Editing a minibinder against a Sphingomonadales response regulator

The target is a response regulator transcription factor from Sphingomonadales, or possibly one domain of it.

Target sequence: MGNGAFNIYIVDDDRDVRASLSFMLATAGRTCRTFSGAQEYLDALDTLEPGCTLVDIRMPVMDGMQLLTELARRECKWPVVMMTGHGEISLAAQAMRLGAIDFLEKPFEEELLLACLDKAADLLEDRSGA

Starting minibinder: MSRRPSRRSRRLVRRALERRTGGEEPVPEELVDREARVVDYARALGADEDALDRAASFLAAGYALFGSDPRGAAFPPERVVRRIRELA

Computed backbone of the complex, before any changes:
Amino acid sequence: MGNGAFNIYIVDDDRDVRASLSFMLATAGRTCRTFSGAQEYLDALDTLEPGCTLVDIRMPVMDGMQLLTELARRECKWPVVMMTGHGEISLAAQAMRLGAIDFLEKPFEEELLLACLDKAADLLEDRSGA
Amino acid sequence: MSRRPSRRSRRLVRRALERRTGGEEPVPEELVDREARVVDYARALGADEDALDRAASFLAAGYALFGSDPRGAAFPPERVVRRIRELA
């Protein structure tokens, strides 16, 4: 949560991935809020402030692609960056067609993640100023 | 962190890394040694084995996300130890 600041949301079913991402972001001076799955994120959406969301493609029950589709159906304009695992890069094109603003194939450089989030923040400001 | 890591901590770290890769690629031995020294230090400060196991999983997830960093810039040792203690 931030007081009118740029918000970062992380959606990933892997507890240790959420912990490691939160740790790295905190080391870079960024705070974030994490969700253990797509449904938890969707259930909280009405109470969240505008922000940028990092979503893992592979999650049980509702995967990242399904989450992206649902956000579009709800007309949520918040930027989404997708994370892909080894050998999943072919899904990136589909994610971009569904409205993701970028994707990150693991492993990725910290600086690339931060650059993607800064791009998302710029897009969020543009869309919110309309 | 010049001390040689214990075999127990190396095994814990290696197992966690191998779970992440499915055994498809060799685990970097320099990474195993580095992380095991952090685990040893956390153990000496009182972290129990459950916390250390979870910490190894946390560190392995970091490697899967960001790869190795020879200088540990993404995961500074002193901050990692603090995080390990919080996982307890």
């Amino acid at each position: 949560m931030g007081n009118g600041a740029f918000n970062i949301y992380i959606v990933d079913d892997d507890r240790d991935v959420r912990a490691s991402l939160s740790f790295m972001l905190a080391t870079a001076g960024r705070t974030c809020r994490t969700f253990s799955g797509a449904q938890e994120y969707l259930d909280a959406l009405d109470t969240l402030e505008p922000g940028c969301t990092l979503v893992d493609i592979r999650m049980p029950v509702m995967d990242g692609m399904q989450l992206l589709t649902e956000l579009a159906r709800r007309e949520c304009k918040w930027p989404v960056v997708m994370m892909t695992g080894h050998g999943e890069i072919s899904l990136a094109a589909q994610a971009m067609r569904l409205g993701a603003i970028d994707f990150l194939e693991k492993p990725f450089e910290e600086e690339l993640l931060l650059a993607c989030l800064d791009k998302a923040a710029d897009l969020l400001e543009d869309r919110s100023g309309a | 962190m010049s001390r040689r890591p214990s075999r127990r901590s190396r095994r814990l770290v290696r197992r966690a890394l191998e779970r992440r890769t499915g055994g498809e690629e060799p685990v970097p031995e320099e990474l195993v040694d580095r992380e095991a020294r952090v685990v040893d230090y956390a153990r000496a400060l009182g972290a129990d084995e459950d916390a250390l196991d979870r910490a190894a999983s946390f560190l392995a997830a970091g490697y899967a996300l960001f790869g190795s960093d020879p200088r540990g810039a993404a995961f500074p040792p002193e901050r990692v130890v603090r995080r390990i203690r919080e996982l307890a």

All structures and binding outcomes here came from prediction, and none was measured.

Trial 1. Binder Leu65, in helix 3, was changed to Trp, and the predicted result was a large loss of binding relative to the starting design. The leucine had nestled among target Val17, Leu21, Lys106 and Phe108, and its backbone had formed a hydrogen bond with that of Phe108. With tryptophan, the binder could not be placed reliably on the target. The indole ring was probably too bulky for this largely hydrophobic pocket, and the edit was dropped.

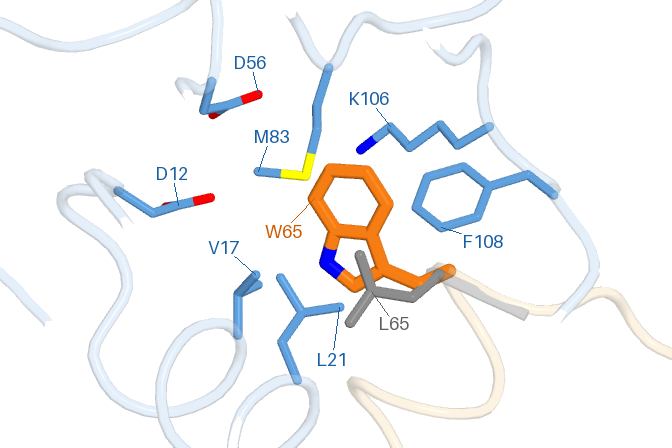
Leu65 to Trp is shown near target Val17, Leu21, Lys106 and Phe108, with the old side chain gray, the new one orange and the target's residues blue. Throughout, dashed lines are the polar contacts of just the one model drawn; the text goes by what most predictions agree on, which may be fewer bonds.

Trial 2. Changing binder Phe66 to His, also in helix 3, was judged likely to cause a large loss in affinity. The phenyl ring had rested against target Met24, Phe108 and Glu110, whereas the histidine variant gave no dependable complex. Histidine is aromatic too, but smaller and much more polar, which suggested that the site needed a sizeable nonpolar surface. The starting design remained the current lead.

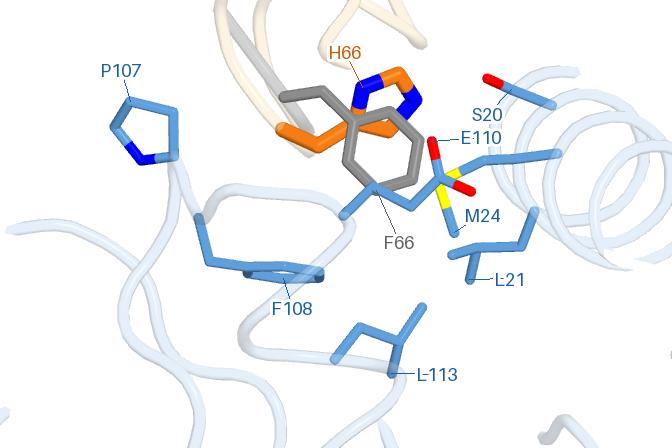
Phe66 to His is shown with target Met24, Phe108, Glu110 and Leu113.

Trial 3. When Ala88 to Tyr was introduced at the binder's C-terminus, the modelled complex was tighter. The alanine had made no lasting contact, but the tyrosine lay against target Arg15, Asp16 and Ala19 and formed a hydrogen bond with Asp16. A ring bearing a hydroxyl plausibly suited this mixture of nonpolar and charged surface. Binder Leu87 also reached target Ala19, and binder Phe75 replaced Arg79 against target Thr27, although binder Ala74 lost its backbone hydrogen bond to target Glu110. This variant became the current lead.

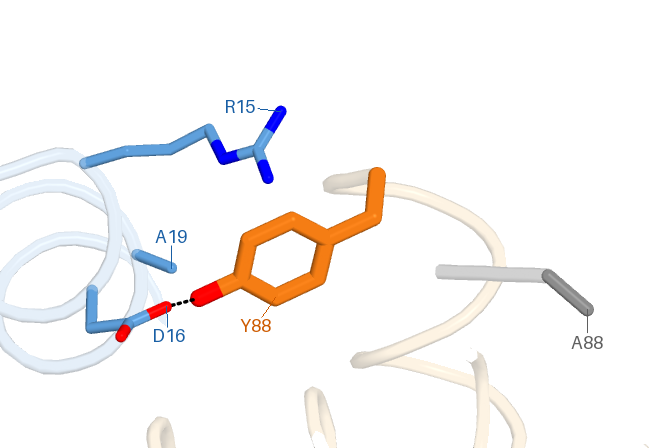
Ala88 to Tyr is shown beside target Arg15, Asp16 and Ala19, with the old binder laid onto the new pose.

Trial 4. Three binder edits were combined, Phe66 to Ala, Phe75 to Trp and Tyr88 to Leu, and the model estimated that they greatly diminished binding. No credible bound arrangement emerged. Alanine removed the ring that had met target Met24 and Phe108, tryptophan enlarged a loop residue lying against target Phe23 and Thr27, and leucine lacked the hydroxyl of Tyr88. Trial 2 made position 66 a suspect, but the effects could not be separated. All three edits were discarded.

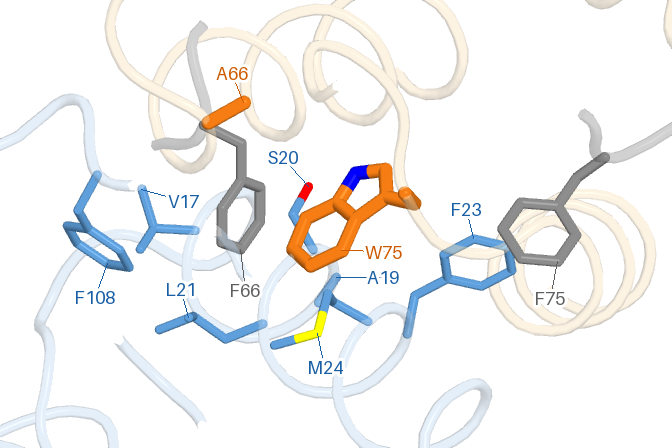
Phe66 to Ala and Phe75 to Trp are shown near target Phe23, Met24 and Phe108, with the variant laid onto the earlier design's pose.

Trial 5. The binder with Phe58 to His, in helix 3, was predicted to be a far weaker hit than the current lead. Phe58 had covered target Ala19, Ser20 and Phe23, with a backbone hydrogen bond to Ser20. With histidine, the prediction settled on no trustworthy complex. A polar ring was probably a poor partner for the methyl group and phenyl ring on this face of the target helix, and Phe58 was retained.

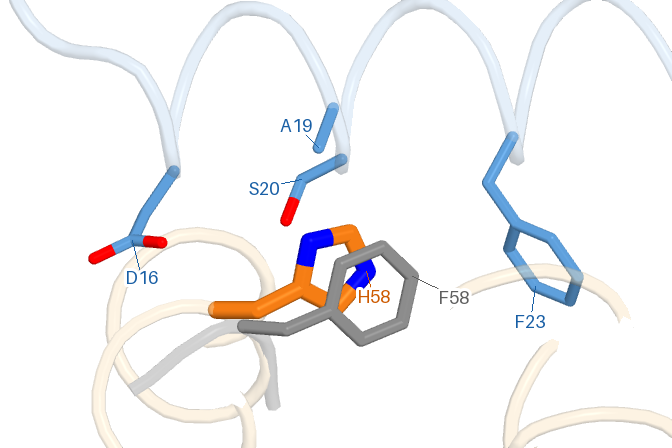
Phe58 to His is shown with target Asp16, Ala19, Ser20 and Phe23.

Trial 6. In silico, binder Ala64 to Leu together with Gly72 to Ile raised affinity for the target. Ala64, in helix 3, had only grazed target Lys106 and Pro107, and leucine added no more than a light touch on Val17. Gly72, in the following loop, had made no regular contact, while isoleucine reached target Phe23. Burying more of that ring was a plausible source of the gain, though neither edit was tested alone. Both were carried into the current lead.

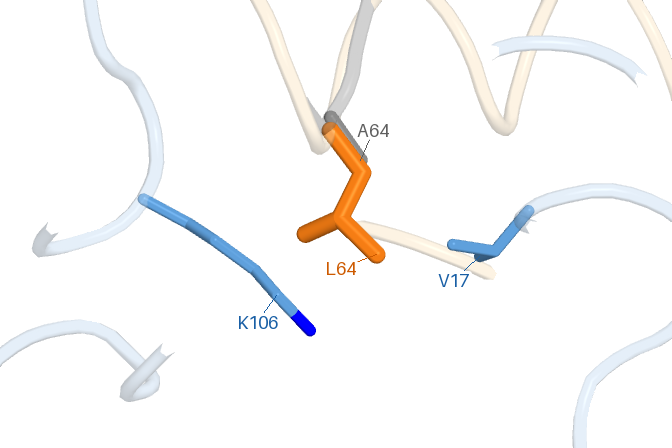
Ala64 to Leu is shown near target Val17 and Lys106.

Trial 7. For binder Phe58 to Met, the computed result was a large loss of binding relative to the current lead. Methionine still met target Ala19, Ser20 and Phe23, but the backbone hydrogen bond to Ser20 disappeared. Although binder Val80 now touched target Phe23, binder Leu87 left it, and binder Tyr88 lost both its contact with target Arg15 and its hydrogen bond to Asp16. Taken with trial 5, this suggested that the site needed a side chain both nonpolar and rigidly flat. The edit was rejected.

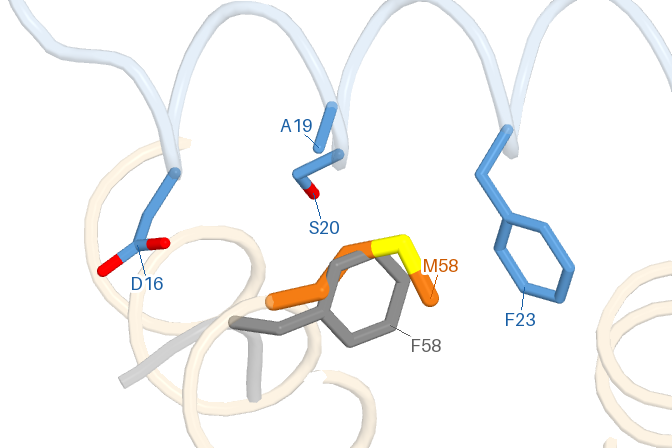
Phe58 to Met is shown with target Asp16, Ala19, Ser20 and Phe23.

Trial 8. Changing binder Arg83 to Ala, in helix 4, was judged likely to bring a gain in affinity. Both residues lay against target Phe23, so the contacts did not explain the difference. One possibility was that a small, neutral side chain sat beside the ring more easily than a long, charged one, while also favoring the helix. Ala83 joined the current lead.

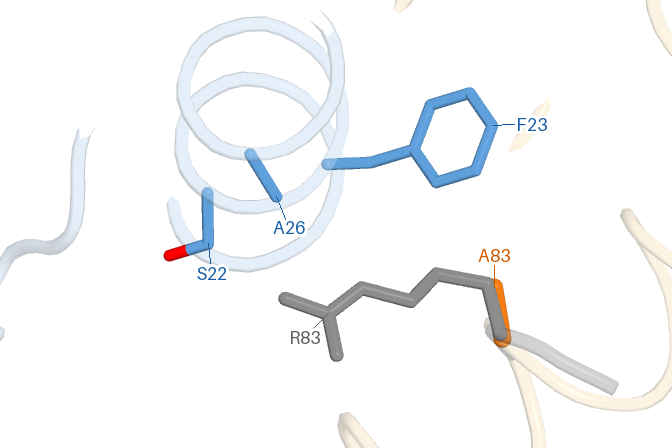
Arg83 to Ala is shown with target Ser22, Phe23 and Ala26.

Trial 9. When binder Val80 to Leu and Ile84 to Leu were introduced together in helix 4, the predicted complex was weaker. Leu80 reached target Phe23, which the valine had not consistently done in the current lead, and position 84 stayed off the target with either residue. The contacts thus gave no reason for the loss, although altered packing within the binder was conceivable. The pair was not kept.

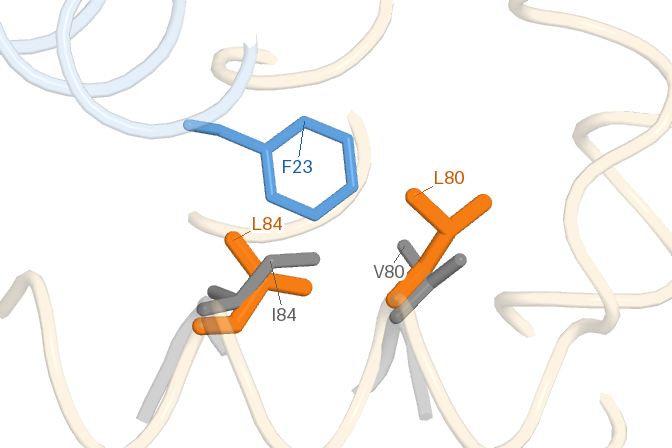
Val80 to Leu and Ile84 to Leu are shown with target Phe23.

Trial 10. The model estimated that binder Ser68 to Pro left binding about the same. Neither residue at this loop position engaged the target. Neighboring binder Asp69 was no longer close to the like charge of target Glu110, but that brought no evident benefit. The loop appeared to tolerate proline's restricted backbone, and the current lead kept its serine.

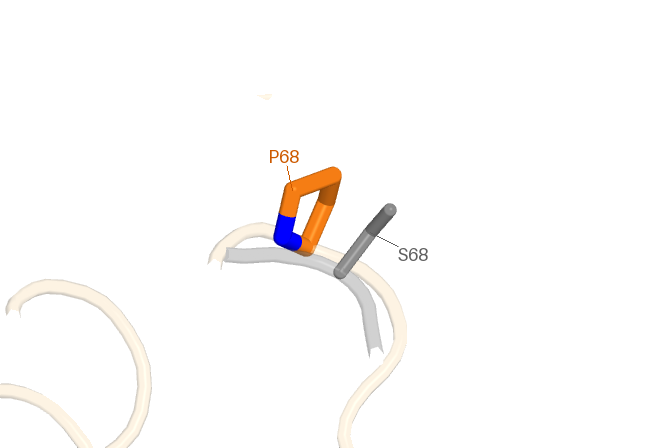
Ser68 to Pro is shown, with no target residue close enough to be drawn.

Trial 11. The binder with Ala55 to Leu, Pro70 to Ser and Val80 to Leu was predicted to be a stronger hit than the current lead. Position 55 in helix 3 and position 70 in the loop stayed clear of the target, while Leu80 again met target Phe23. Binder Phe66 gained target Leu113, binder Ile72 spread onto target Ser20 and Met24, and binder Asp69 was no longer near target Glu110. Binder Gly62 gave up its backbone hydrogen bond to target Ser20, and binder Arg71 lost packing against target Glu110. These shifts suggested that the helix and loop had settled into closer nonpolar contact. Since Leu80 had also been present in the weaker variant of trial 9, it could not simply be given the credit. All three edits entered the current lead.

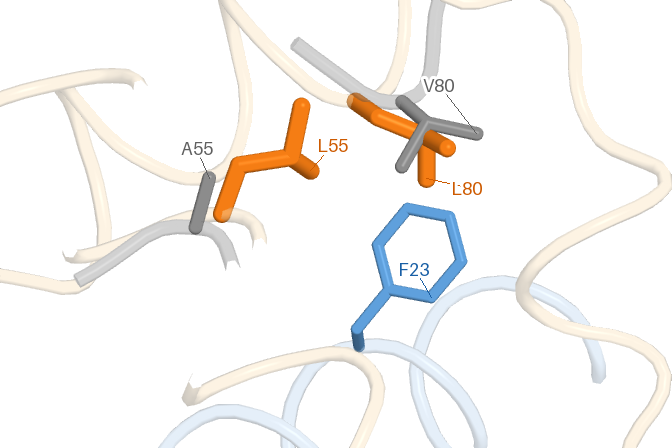
Val80 to Leu and Ala55 to Leu are shown with target Phe23.

Trial 12. In silico, binder Ser57 to Asp with Tyr88 to Leu sharply lowered affinity. Ser57, in helix 3, had brushed target Asp16, and aspartate put a second negative charge beside it. Leu88 kept contact with target Arg15 but lost Asp16, Ala19 and the hydrogen bond. Binder Gly62 and Arg71 gained backbone hydrogen bonds to target Ser20 and Glu110, respectively, but Arg71 left target Met24 and binder Leu87 left target Phe23. Charge repulsion, removal of the tyrosine or both could have caused the loss, and neither edit was kept.

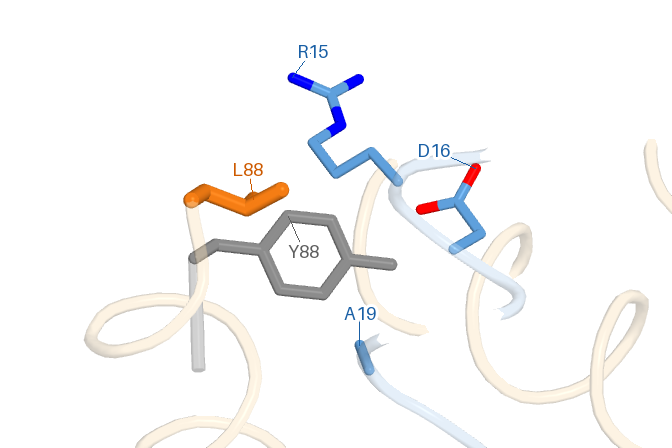
Tyr88 to Leu is shown beside target Arg15, Asp16 and Ala19.

Trial 13. For binder Ala61 to Val with Leu64 to Ile, the computed result was a loss of binding relative to the current lead. Val61 sat against target Asp16 and Val17 as the alanine had, while Ile64 skimmed Lys106 and Pro107 but no longer Val17. Binder Leu65 and Ile72 both lost target Ser20, and binder Phe66 lost target Leu113. Both new residues branch at the beta carbon, which is less favorable in a helix, and together they may have disturbed the seating of helix 3. The pair was rejected.

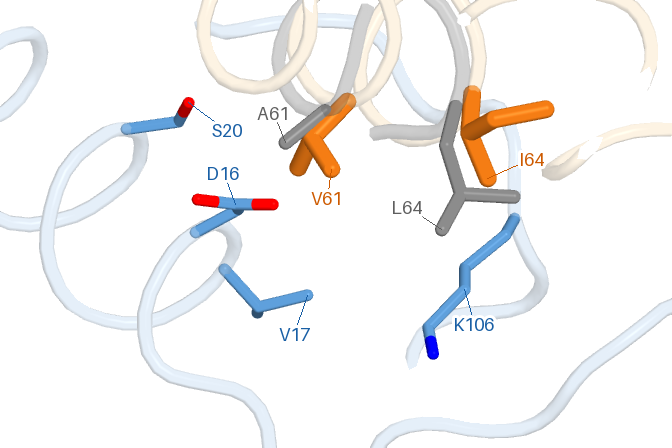
Ala61 to Val and Leu64 to Ile are shown with target Asp16, Val17, Ser20 and Lys106.

Trial 14. Changing binder Ala83 to Asp was judged likely to cause a large loss in affinity. Aspartate still lay against target Phe23. Binder Arg71 gained a backbone hydrogen bond to target Glu110 but left Met24, and binder Phe66 lost target Leu113. A carboxylate is costly to strip of water beside a phenyl ring, and it is a poor helix former. With alanine now preferred to both arginine and aspartate, the position appeared to suit a small, uncharged residue, and Ala83 stayed.

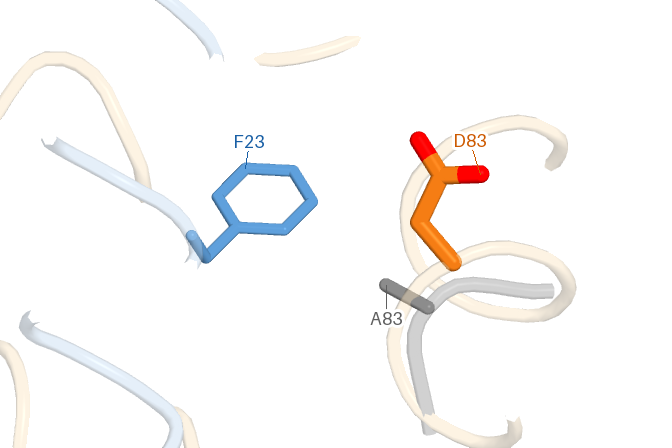
Ala83 to Asp is shown with target Phe23.

Trial 15. When binder Arg20 to Val, Phe58 to Leu and Phe66 to Ser were introduced, the modelled complex was much weaker. Arg20, in helix 1, had formed salt bridges with target Asp14 and Asp16, whereas valine made no lasting contact. Leu58 kept target Ala19 and Ser20 but lost Phe23 and the backbone hydrogen bond. Ser66 only glanced off target Met24, Pro107 and Phe108, where the ring had fitted closely and reached Leu113. Binder Arg71 and Ile72 also left target Met24, and smaller gains at target Ser20 and Glu110 did not compensate. The loss agreed with earlier trials at positions 58 and 66, but no edit's share could be isolated, and none was kept.

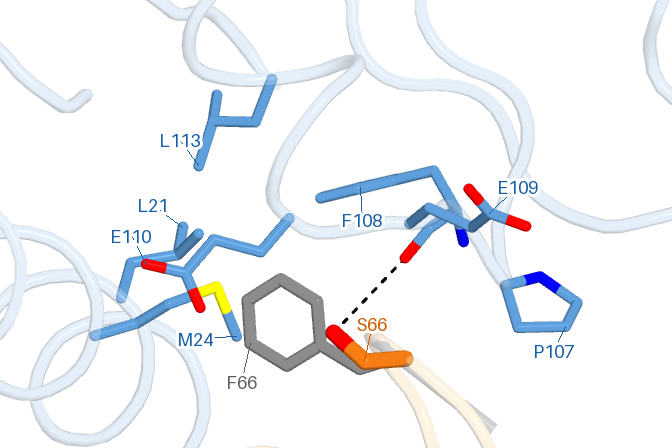
Phe66 to Ser is shown near target Met24, Pro107, Phe108, Glu110 and Leu113.

Trial 16. The model estimated that binder Ser57 to Leu made no real difference to binding. Leucine lay more fully against target Asp16 than serine had, but a nonpolar group probably had little to gain from a charged partner. The current lead was unchanged.

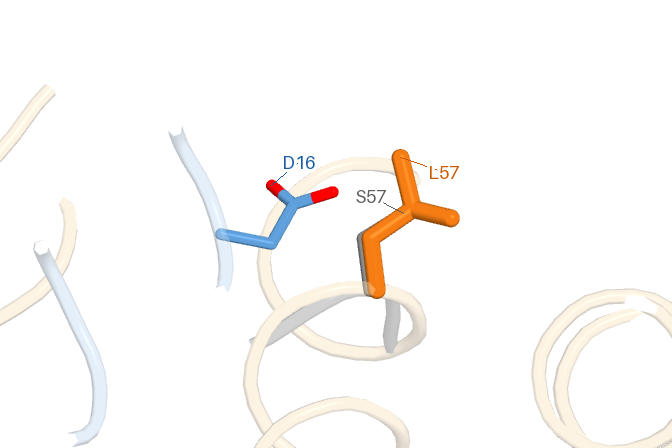
Ser57 to Leu is shown beside target Asp16.

The best design overall was that of trial 11, which was predicted to bind far better than the start. It carried Ala55 to Leu, Ala64 to Leu, Pro70 to Ser, Gly72 to Ile, Val80 to Leu, Arg83 to Ala and Ala88 to Tyr.

Final minibinder: MSRRPSRRSRRLVRRALERRTGGEEPVPEELVDREARVVDYARALGADEDALDRLASFLAAGYLLFGSDSRIAAFPPERLVRAIRELY

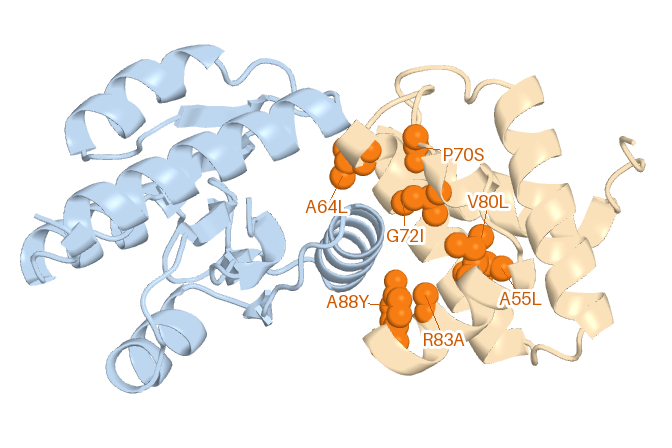
The whole final complex is shown with the target pale blue, the binder pale orange and the side chains that differ from the start as orange spheres.

Against this target, the predictions favored a nonpolar core supplied by binder helix 3: Phe58 over target Ala19, Ser20 and Phe23, Leu65 among target Val17, Leu21 and Phe108, and Phe66 against target Met24, Phe108 and Leu113. They also favored surrounding target Phe23 with hydrophobic side chains, provided by binder Ile72, Phe75, Leu80 and Leu87, with a small alanine at position 83. At the polar edges, the best modelled binder used Tyr88 to hydrogen-bond with target Asp16, Arg20 to pair with target Asp14 and Asp16, and Arg71 to meet target Thr27 and Glu110, although only the tyrosine's benefit was tested alone.

The predictions argued against replacing the phenyl ring at binder position 58 or 66, enlarging Leu65 to tryptophan, or placing a charge at position 83. Less certainly, because the edits came in pairs, they disfavored an acidic residue beside target Asp16 and beta-branched residues at binder positions 61 and 64.